# Nanobody design against an Owenia fusiformis HIRAN domain-containing protein

A glutamate stood out at the site on this target, the HIRAN domain-containing protein of Owenia fusiformis, placing a negative charge on a helix right beside a nonpolar patch of leucine, proline and isoleucine. All structures and binding outcomes described here were computed, and none was measured in an experiment.

Target sequence: MKVVVLYPVDVVGMWHQAKVADLGITKSYSLKREPSNSNDRNAFAVMDGEKRMGYLKWEDAELISPIVDENRETIRKLWFKASEVSRPSKRGPMQKGQIAFYIEESDETRMKTLFPSRFMLSVKKTN

Starting nanobody: DVQLQASGGGSVQAGGSLRLSCVASQNLPNNTAAGWYRQVPGSQRERVALIFNIFTRYAGSVEGRFTISRDNAKNSIYLQMNNLKPEDSAVYYCRAIGRDSYWGQGTQVTVSS

Co-folded model of the target and the binder:
């Protein structure tokens, strides 16, 4: 089994309120695809258990969601890990990191060809 | 750097059609995302359509009416706009999205009722 990693990806909306707490740099957050989100049909929510912590930036989500949607049986356990502390933006704090997911080794070659050149793609062995 | 030149804008009556073209100064590989955006004065640019590899995406307001396409032999992307409405009036920009992002100059589309 292999882990596919895409970098860089940004998360926004860590709050709708003036809370400064970033996503933890040592923690992984599950990503929930939200195709019924009325604000963005491409949305990916960053989750800590049942709690929404933020969303993938819409520019990243629009490139990633079609691939995830068309490969639901191949792409397993989608998550985000922050690589940096947050930075200010016109849309509130923004935090850079990577997204990752599991694949079967037999899917590695195909998966490497699907993602746009906007993202650096790497494949790692599982822990 | 990639230079993008957009054209094909103009004035048309509601229900009409226009075809926008965007020519790149060099070939864009299929895994380089490309798209069309539009802007009304005083607003942010709105994504209209994207194409990369076999995937296309559209804004909900244009789905079923607009078609994005790519012709790599001509280094071009196109937006076929059918059944145009007055709310489609805007300046349209093409964009190439690799590691860096490149924008074309705008082309005005005006749809009268």
């Amino acid at each position: 089994m292999k882990v596919v990693v895409l970098y860089p990806v940004d998360v926004v909306g860590m709050w709708h309120q003036a809370k400064v707490a970033d996503l933890g740099i040592t923690k992984s957050y599950s990503l929930k695809r939200e195709p019924s989100n009325s604000n963005d049909r491409n949305a990916f929510a960053v989750m800590d258990g049942e709690k929404r912590m933020g969303y993938l930036k819409w520019e990243d989500a629009e490139l990633i969601s079609p691939i995830v949607d068309e490969n639901r049986e191949t792409i397993r356990k989608l998550w985000f890990k922050a690589s940096e502390v947050s930075r200010p933006s016109k849309r509130g704090p923004m935090q850079k990191g990577q997204i990752a997911f599991y694949i079967e080794e037999s899917d590695e070659t195909r998966m490497k060809t699907l993602f746009p050149s906007r993202f650096m793609l790497s494949v790692k062995k599982t822990n | 750097d990639v230079q993008l030149q957009a054209s094909g804008g103009g004035s048309v009556q509601a229900g009409g059609s226009l075809r926008l073209s965007c020519v790149a100064s060099q070939n864009l590989p299929n895994n380089t995302a490309a798209g069309w955006y539009r802007q009304v004065p005083g607003s942010q640019r709105e994504r209209v359509a994207l194409i990369f590899n076999i995937f296309t995406r559209y804004a909900g307001s244009v789905e079923g009416r607009f078609t994005i396409s790519r012709d790599n032999a001509k280094n071009s992307i196109y937006l076929q706009m059918n059944n145009l409405k007055p709310e489609d009036s805007a300046v349209y920009y093409c964009r190439a999205i690799g590691r860096d992002s490149y924008w074309g100059q705008g082309t005005q589309v005006t749809v009268s009722s």

Residues are numbered sequentially along each chain, not by an antibody scheme. At the start, that glutamate, target E62, formed a salt bridge with binder R47 and lay against binder L50. The nanobody's CDR2 covered the nonpolar patch, while CDR1 and CDR3 met the target loop around S117. Each mutant was made from the template, meaning the best design up to that point, and compared with it.

1. L50H, in CDR2, lowered predicted affinity sharply. The leucine had rested against target E62, but the mutant could not be placed reliably on the target. A more polar, rigid ring may have fitted that space poorly.

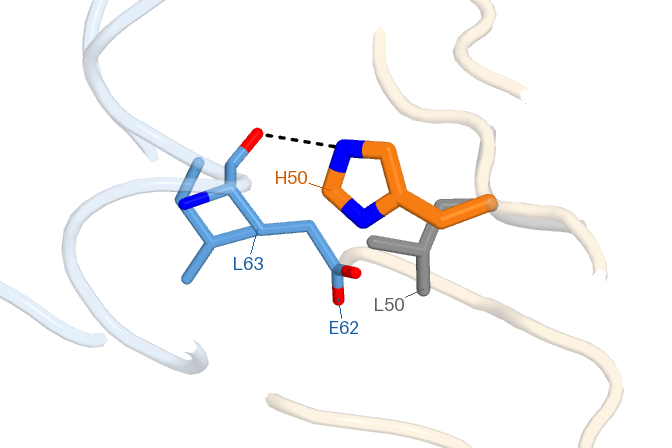
L50H beside target E62 and L63, with the old side chain gray, the new one orange and target residues blue. These views use one predicted model apiece and draw its polar contacts as dashes; the description keeps to bonds found in a majority of the models.

2. With F55L, also in CDR2, predicted affinity fell. Phenylalanine had spanned target P66, I67 and E70, whereas leucine reached only I67. Binder T32 also lost its hydrogen bond to target S117. New polar contacts from binder Y37 and R95 to target E62 apparently did not compensate.

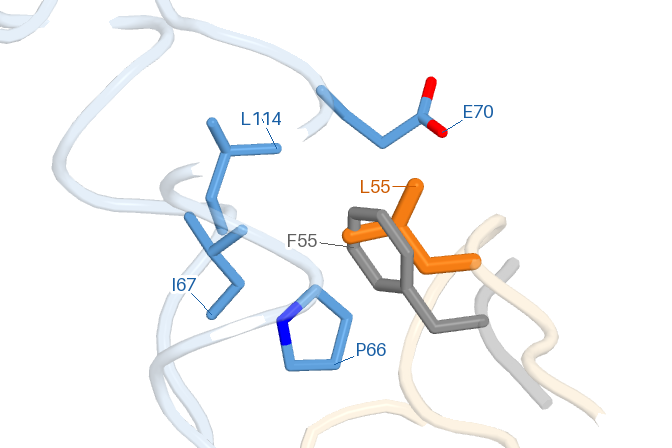
F55L with target P66, I67, E70 and L114.

3. The CDR2 swap R57L raised predicted affinity. Arginine had formed a salt bridge with target D69 but also sat near the positive charge of target R33. Leucine kept the contact with target P66 and added one with E62. Relief of repulsion and nonpolar packing probably outweighed the lost bridge. This mutant became the template.

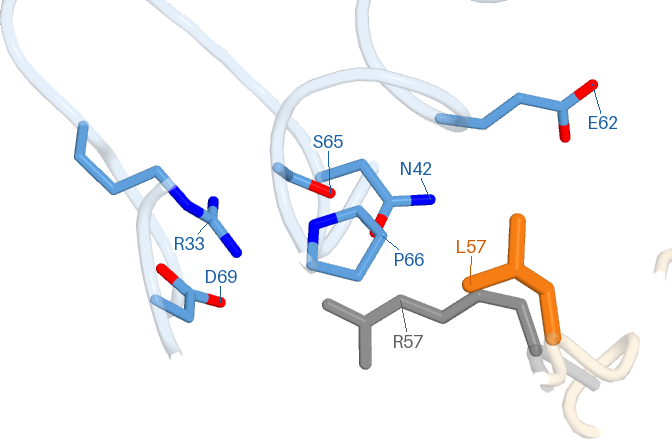
R57L among target R33, E62, P66 and D69.

4. A33M, in CDR1, brought a large fall in predicted affinity. Alanine had only grazed target L63 and P116. No dependable model of the mutant complex emerged, though methionine may have been too long for the gap.

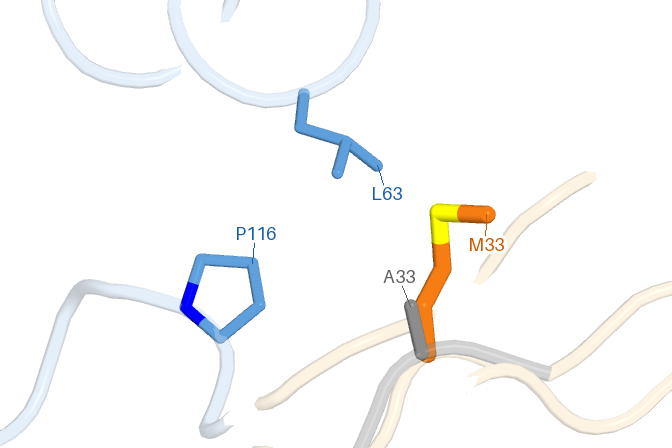
A33M facing target L63 and P116.

5. After F52Y in CDR2, predicted affinity fell. Phenylalanine had nestled among target L63, I67 and P116. Tyrosine gained a hydrogen bond to the backbone of target L114 but left L63, suggesting that accommodating the hydroxyl cost nonpolar packing.

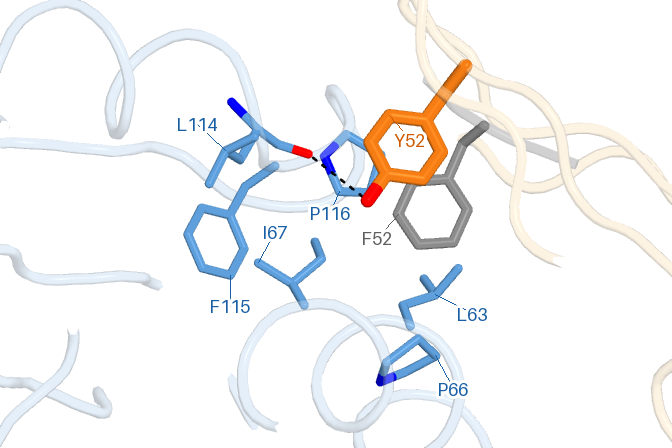
F52Y with target L63, I67, L114 and P116.

6. N31K, in CDR1, reduced predicted affinity. The backbone hydrogen bond to target S117 survived, and lysine added contact with target T113 and a hydrogen bond to the K112 backbone. Binder T32 lost its bond to target S117, but the contacts did not clearly explain the result.

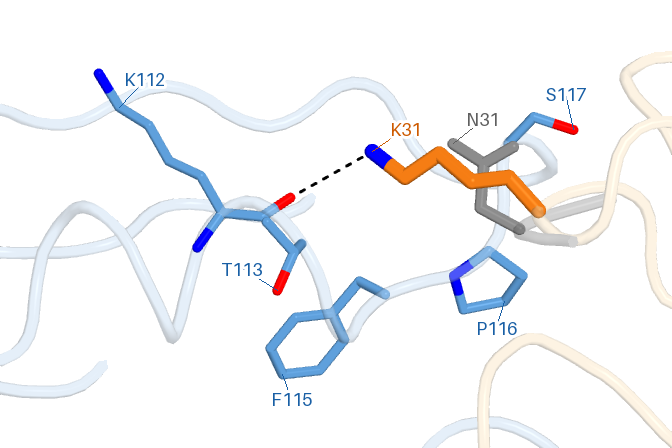
N31K near target K112, T113 and S117.

7. F55V was paired with R99L in CDR3, and predicted affinity fell. Valine gave up the ring's contacts with target P66, I67 and E70, and leucine lost the arginine's contact with target M120. Binder L50, F52 and N53 also shed contacts. Either shortened side chain could have been responsible.

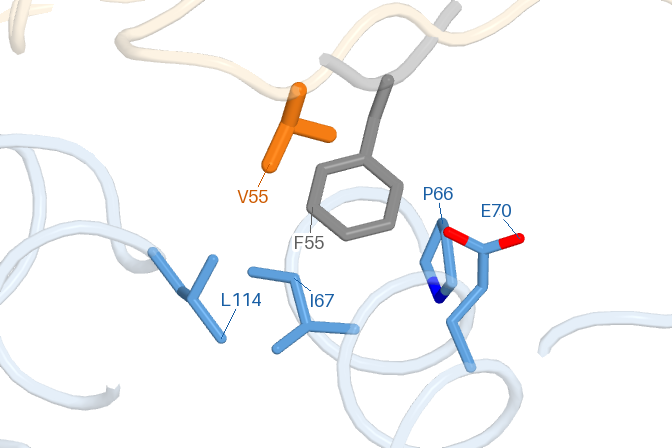
F55V with target P66, I67, E70 and L114.

8. N31R together with I97A, in CDR3, sent predicted affinity steeply down. In the template, binder N31 had bonded to the backbone of target S117, and binder I97 had leaned on target R118. The mutant's placement was too uncertain to interpret, and the effects of the swaps could not be separated.

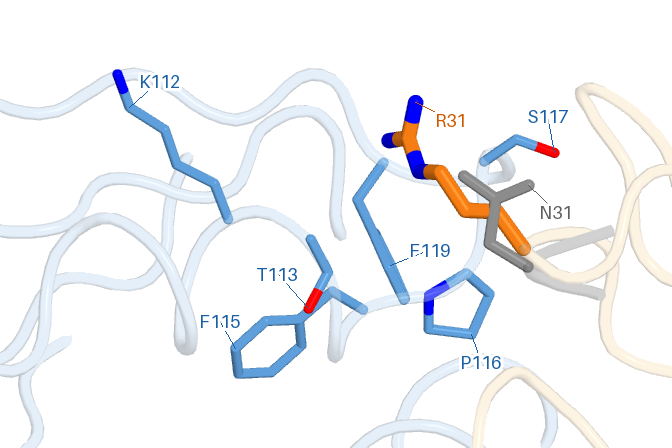
N31R near target K112, T113, S117 and F119.

9. With N53T in CDR2, predicted affinity rose. Asparagine had hydrogen-bonded to the backbone at target T113 and L114. Threonine kept only the bond and packing at L114, while binder I54 and F55 now also closed against that leucine. The compact, branched side chain may have let the loop settle more snugly. The swap joined R57L in the template.

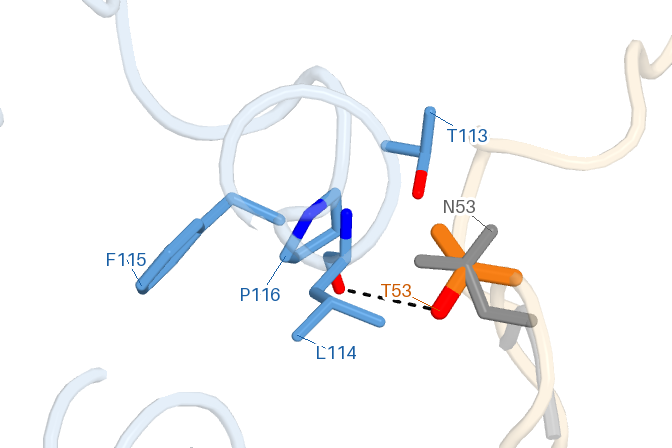
N53T along target T113, L114, F115 and P116.

10. F52A cut predicted affinity severely. Alanine made no lasting contact where the ring had met target L63, I67 and P116, and binder T53 lost its hold on target L114. The ring probably both filled the patch and positioned its neighbour.

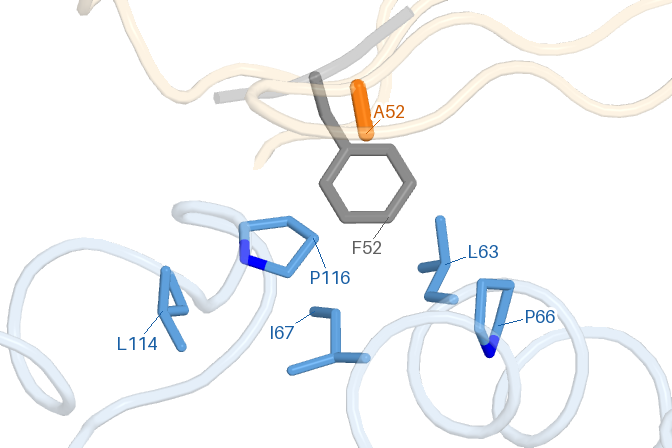
F52A with target L63, I67, L114 and P116.

11. F55L, now alongside T53 and L57, produced a steep fall in predicted affinity. The ring had by then covered target L114 as well as P66, I67 and E70, so there may have been more to lose than in mutant 2. No reliable binding arrangement was available to check this.

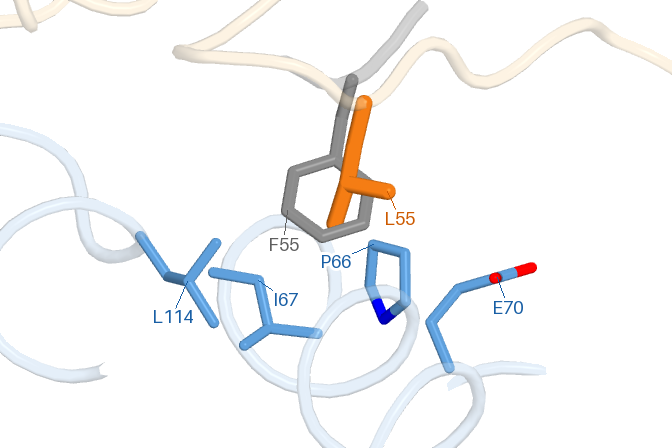
F55L beside target P66, I67, E70 and L114.

12. F55Y and the CDR3 swap G98L came together, and predicted affinity rose. Tyrosine preserved the ring's packing and added a hydrogen bond to target N71. Binder L98 only brushed target R118, much as glycine had, and binder T32 lost its bond to target S117. Tyrosine seemed the likelier contributor, but neither swap was tested alone. Both entered the template.

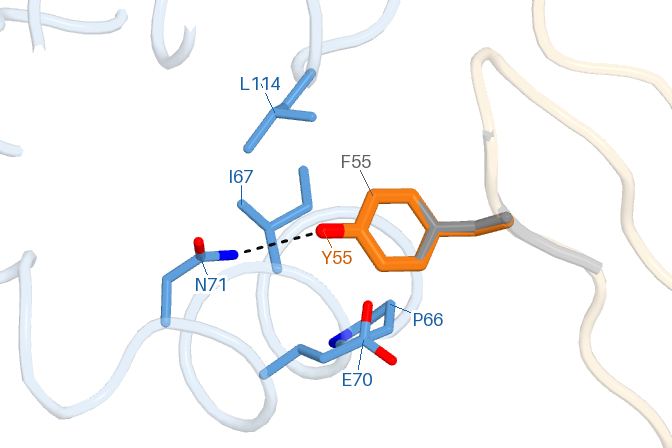
F55Y with target P66, I67, E70, N71 and L114.

13. F52I lowered predicted affinity. Isoleucine still met target L63 and P116 but exchanged I67 for P66, and binder N31 lost a hydrogen bond to target S117. Hydrophobicity alone seemed unable to replace the ring's shape.

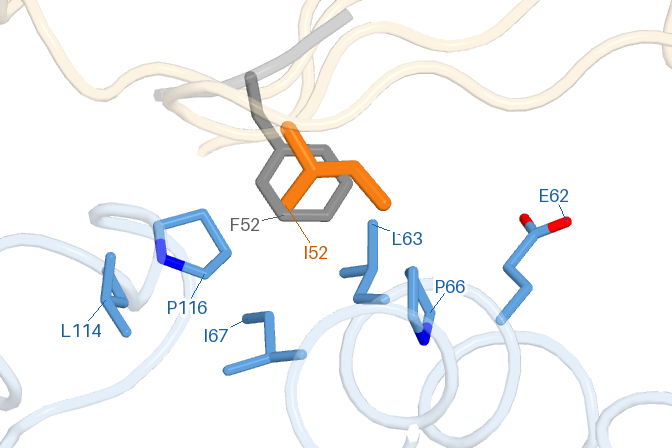
F52I among target L63, P66, I67 and P116.

14. For F52L with Y55M, predicted affinity declined. Leucine picked up target P66 but lost P116. Methionine stayed on target P66, I67 and E70, without the L114 contact or the N71 hydrogen bond. Removing either aromatic ring could have caused the fall.

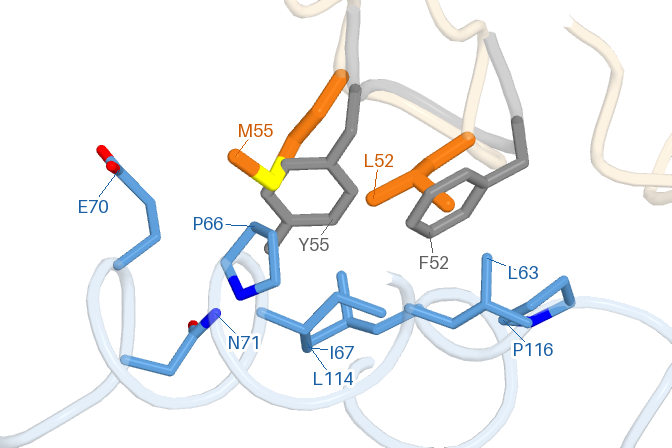
Y55M and F52L with target L63, P66, I67, E70, N71, L114 and P116.

15. A33V led to a fall in predicted affinity. Valine made fuller contact with target L63 and P116, but binder Y37 and R95 lost their bonds to target E62, and binder I97 left target R118. The extra bulk may have shifted the nanobody away from those partners.

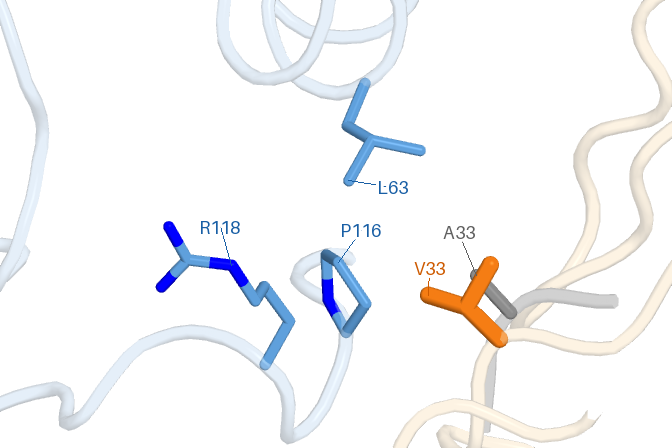
A33V near target L63, P116 and R118.

16. With Y55L, predicted affinity fell a long way. Leucine retained only target I67, giving up P66, E70, L114 and the hydrogen bond to N71. As in the earlier leucine mutants, it seemed unable to cover the surface that a ring spanned.

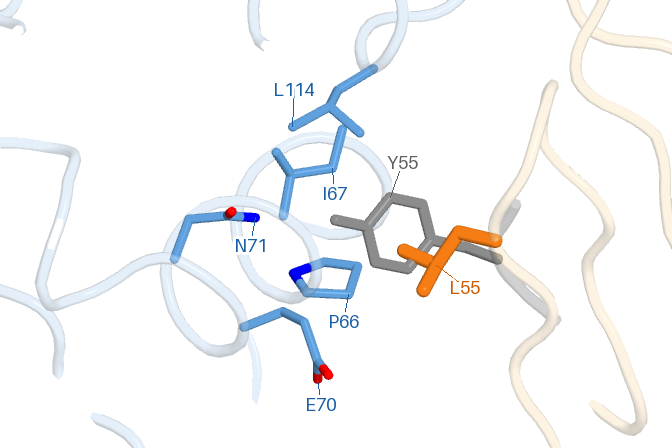
Y55L with target P66, I67, E70, N71 and L114.

17. A33F lowered predicted affinity greatly. The mutant had no trustworthy placement, but crowding near target L63 and P116 would be consistent with the valine and methionine results at this position.

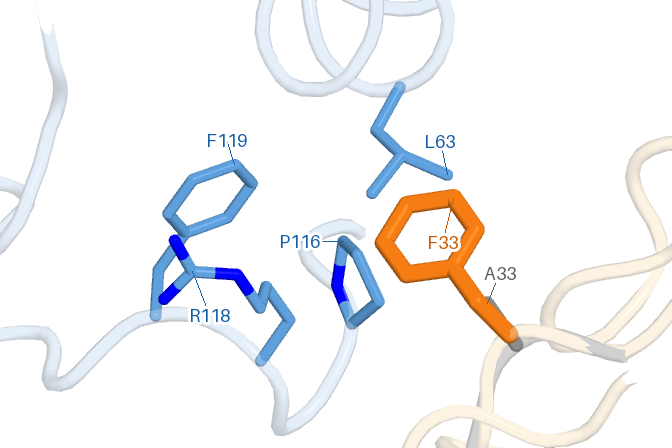
A33F laid onto the earlier design's pose, with target L63, P116, R118 and F119.

18. L57V combined with R95W in CDR3 gave a large drop in predicted affinity. Valine scarcely reached target P66, where leucine had packed. Tryptophan lost the arginine's salt bridge to target E62 and found no stable contact in its place. Each swap's share remained unknown.

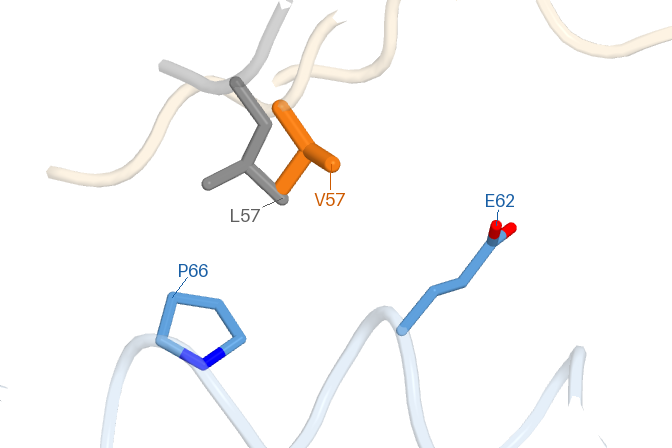
L57V beside target E62 and P66.

19. After T53Y, predicted affinity fell sharply. Threonine had fitted against target L114 and bonded to its backbone. The mutant complex was too uncertain to read, though tyrosine was plausibly too bulky for so close an approach.

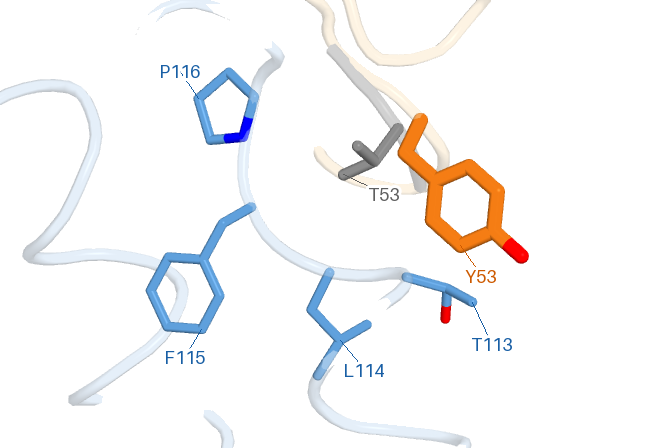
T53Y along target T113, L114, F115 and P116.

The best design overall was mutant 12, carrying N53T, F55Y, R57L and G98L. Its predicted affinity was far above that of the starting nanobody, and its interface was modelled with confidence.

Final nanobody: DVQLQASGGGSVQAGGSLRLSCVASQNLPNNTAAGWYRQVPGSQRERVALIFTIYTLYAGSVEGRFTISRDNAKNSIYLQMNNLKPEDSAVYYCRAILRDSYWGQGTQVTVSS

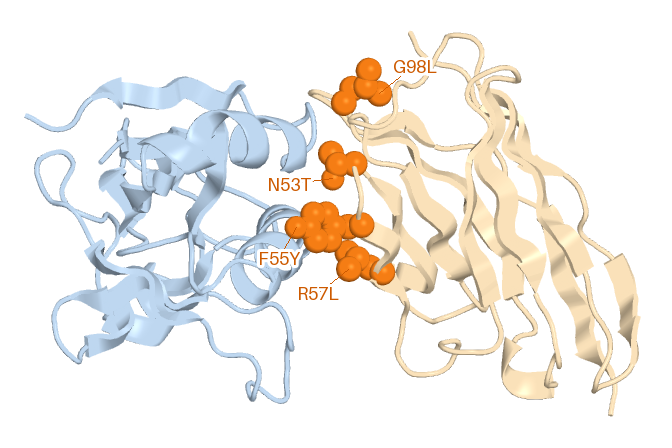
The final complex, with the target pale blue, the binder pale orange and side chains that differ from the start as orange spheres.

The predictions favored a CDR2 that laid aromatic rings across the target's nonpolar patch. Binder position 52 did best as phenylalanine, against target L63, I67 and P116. Position 55 called for a ring spanning target P66, I67, E70 and L114, and tyrosine there also reached N71. Around these, the preferred residues were a compact threonine at 53, bonded to the backbone of target L114, and an uncharged leucine at 57, against target P66.

Beyond the patch, the best design met target E62 with a hydrogen bond from binder Y37 and salt bridges from R47 and R95. Binder N31 held target S117 through backbone hydrogen bonding, and binder I97 rested on target R118. The predictions argued against enlarging binder A33, adding a hydroxyl at 52, or replacing the ring at 52 or 55 with an aliphatic side chain. They also disfavored histidine at 50, tyrosine at 53 and lysine at 31, even though that lysine made extra contacts.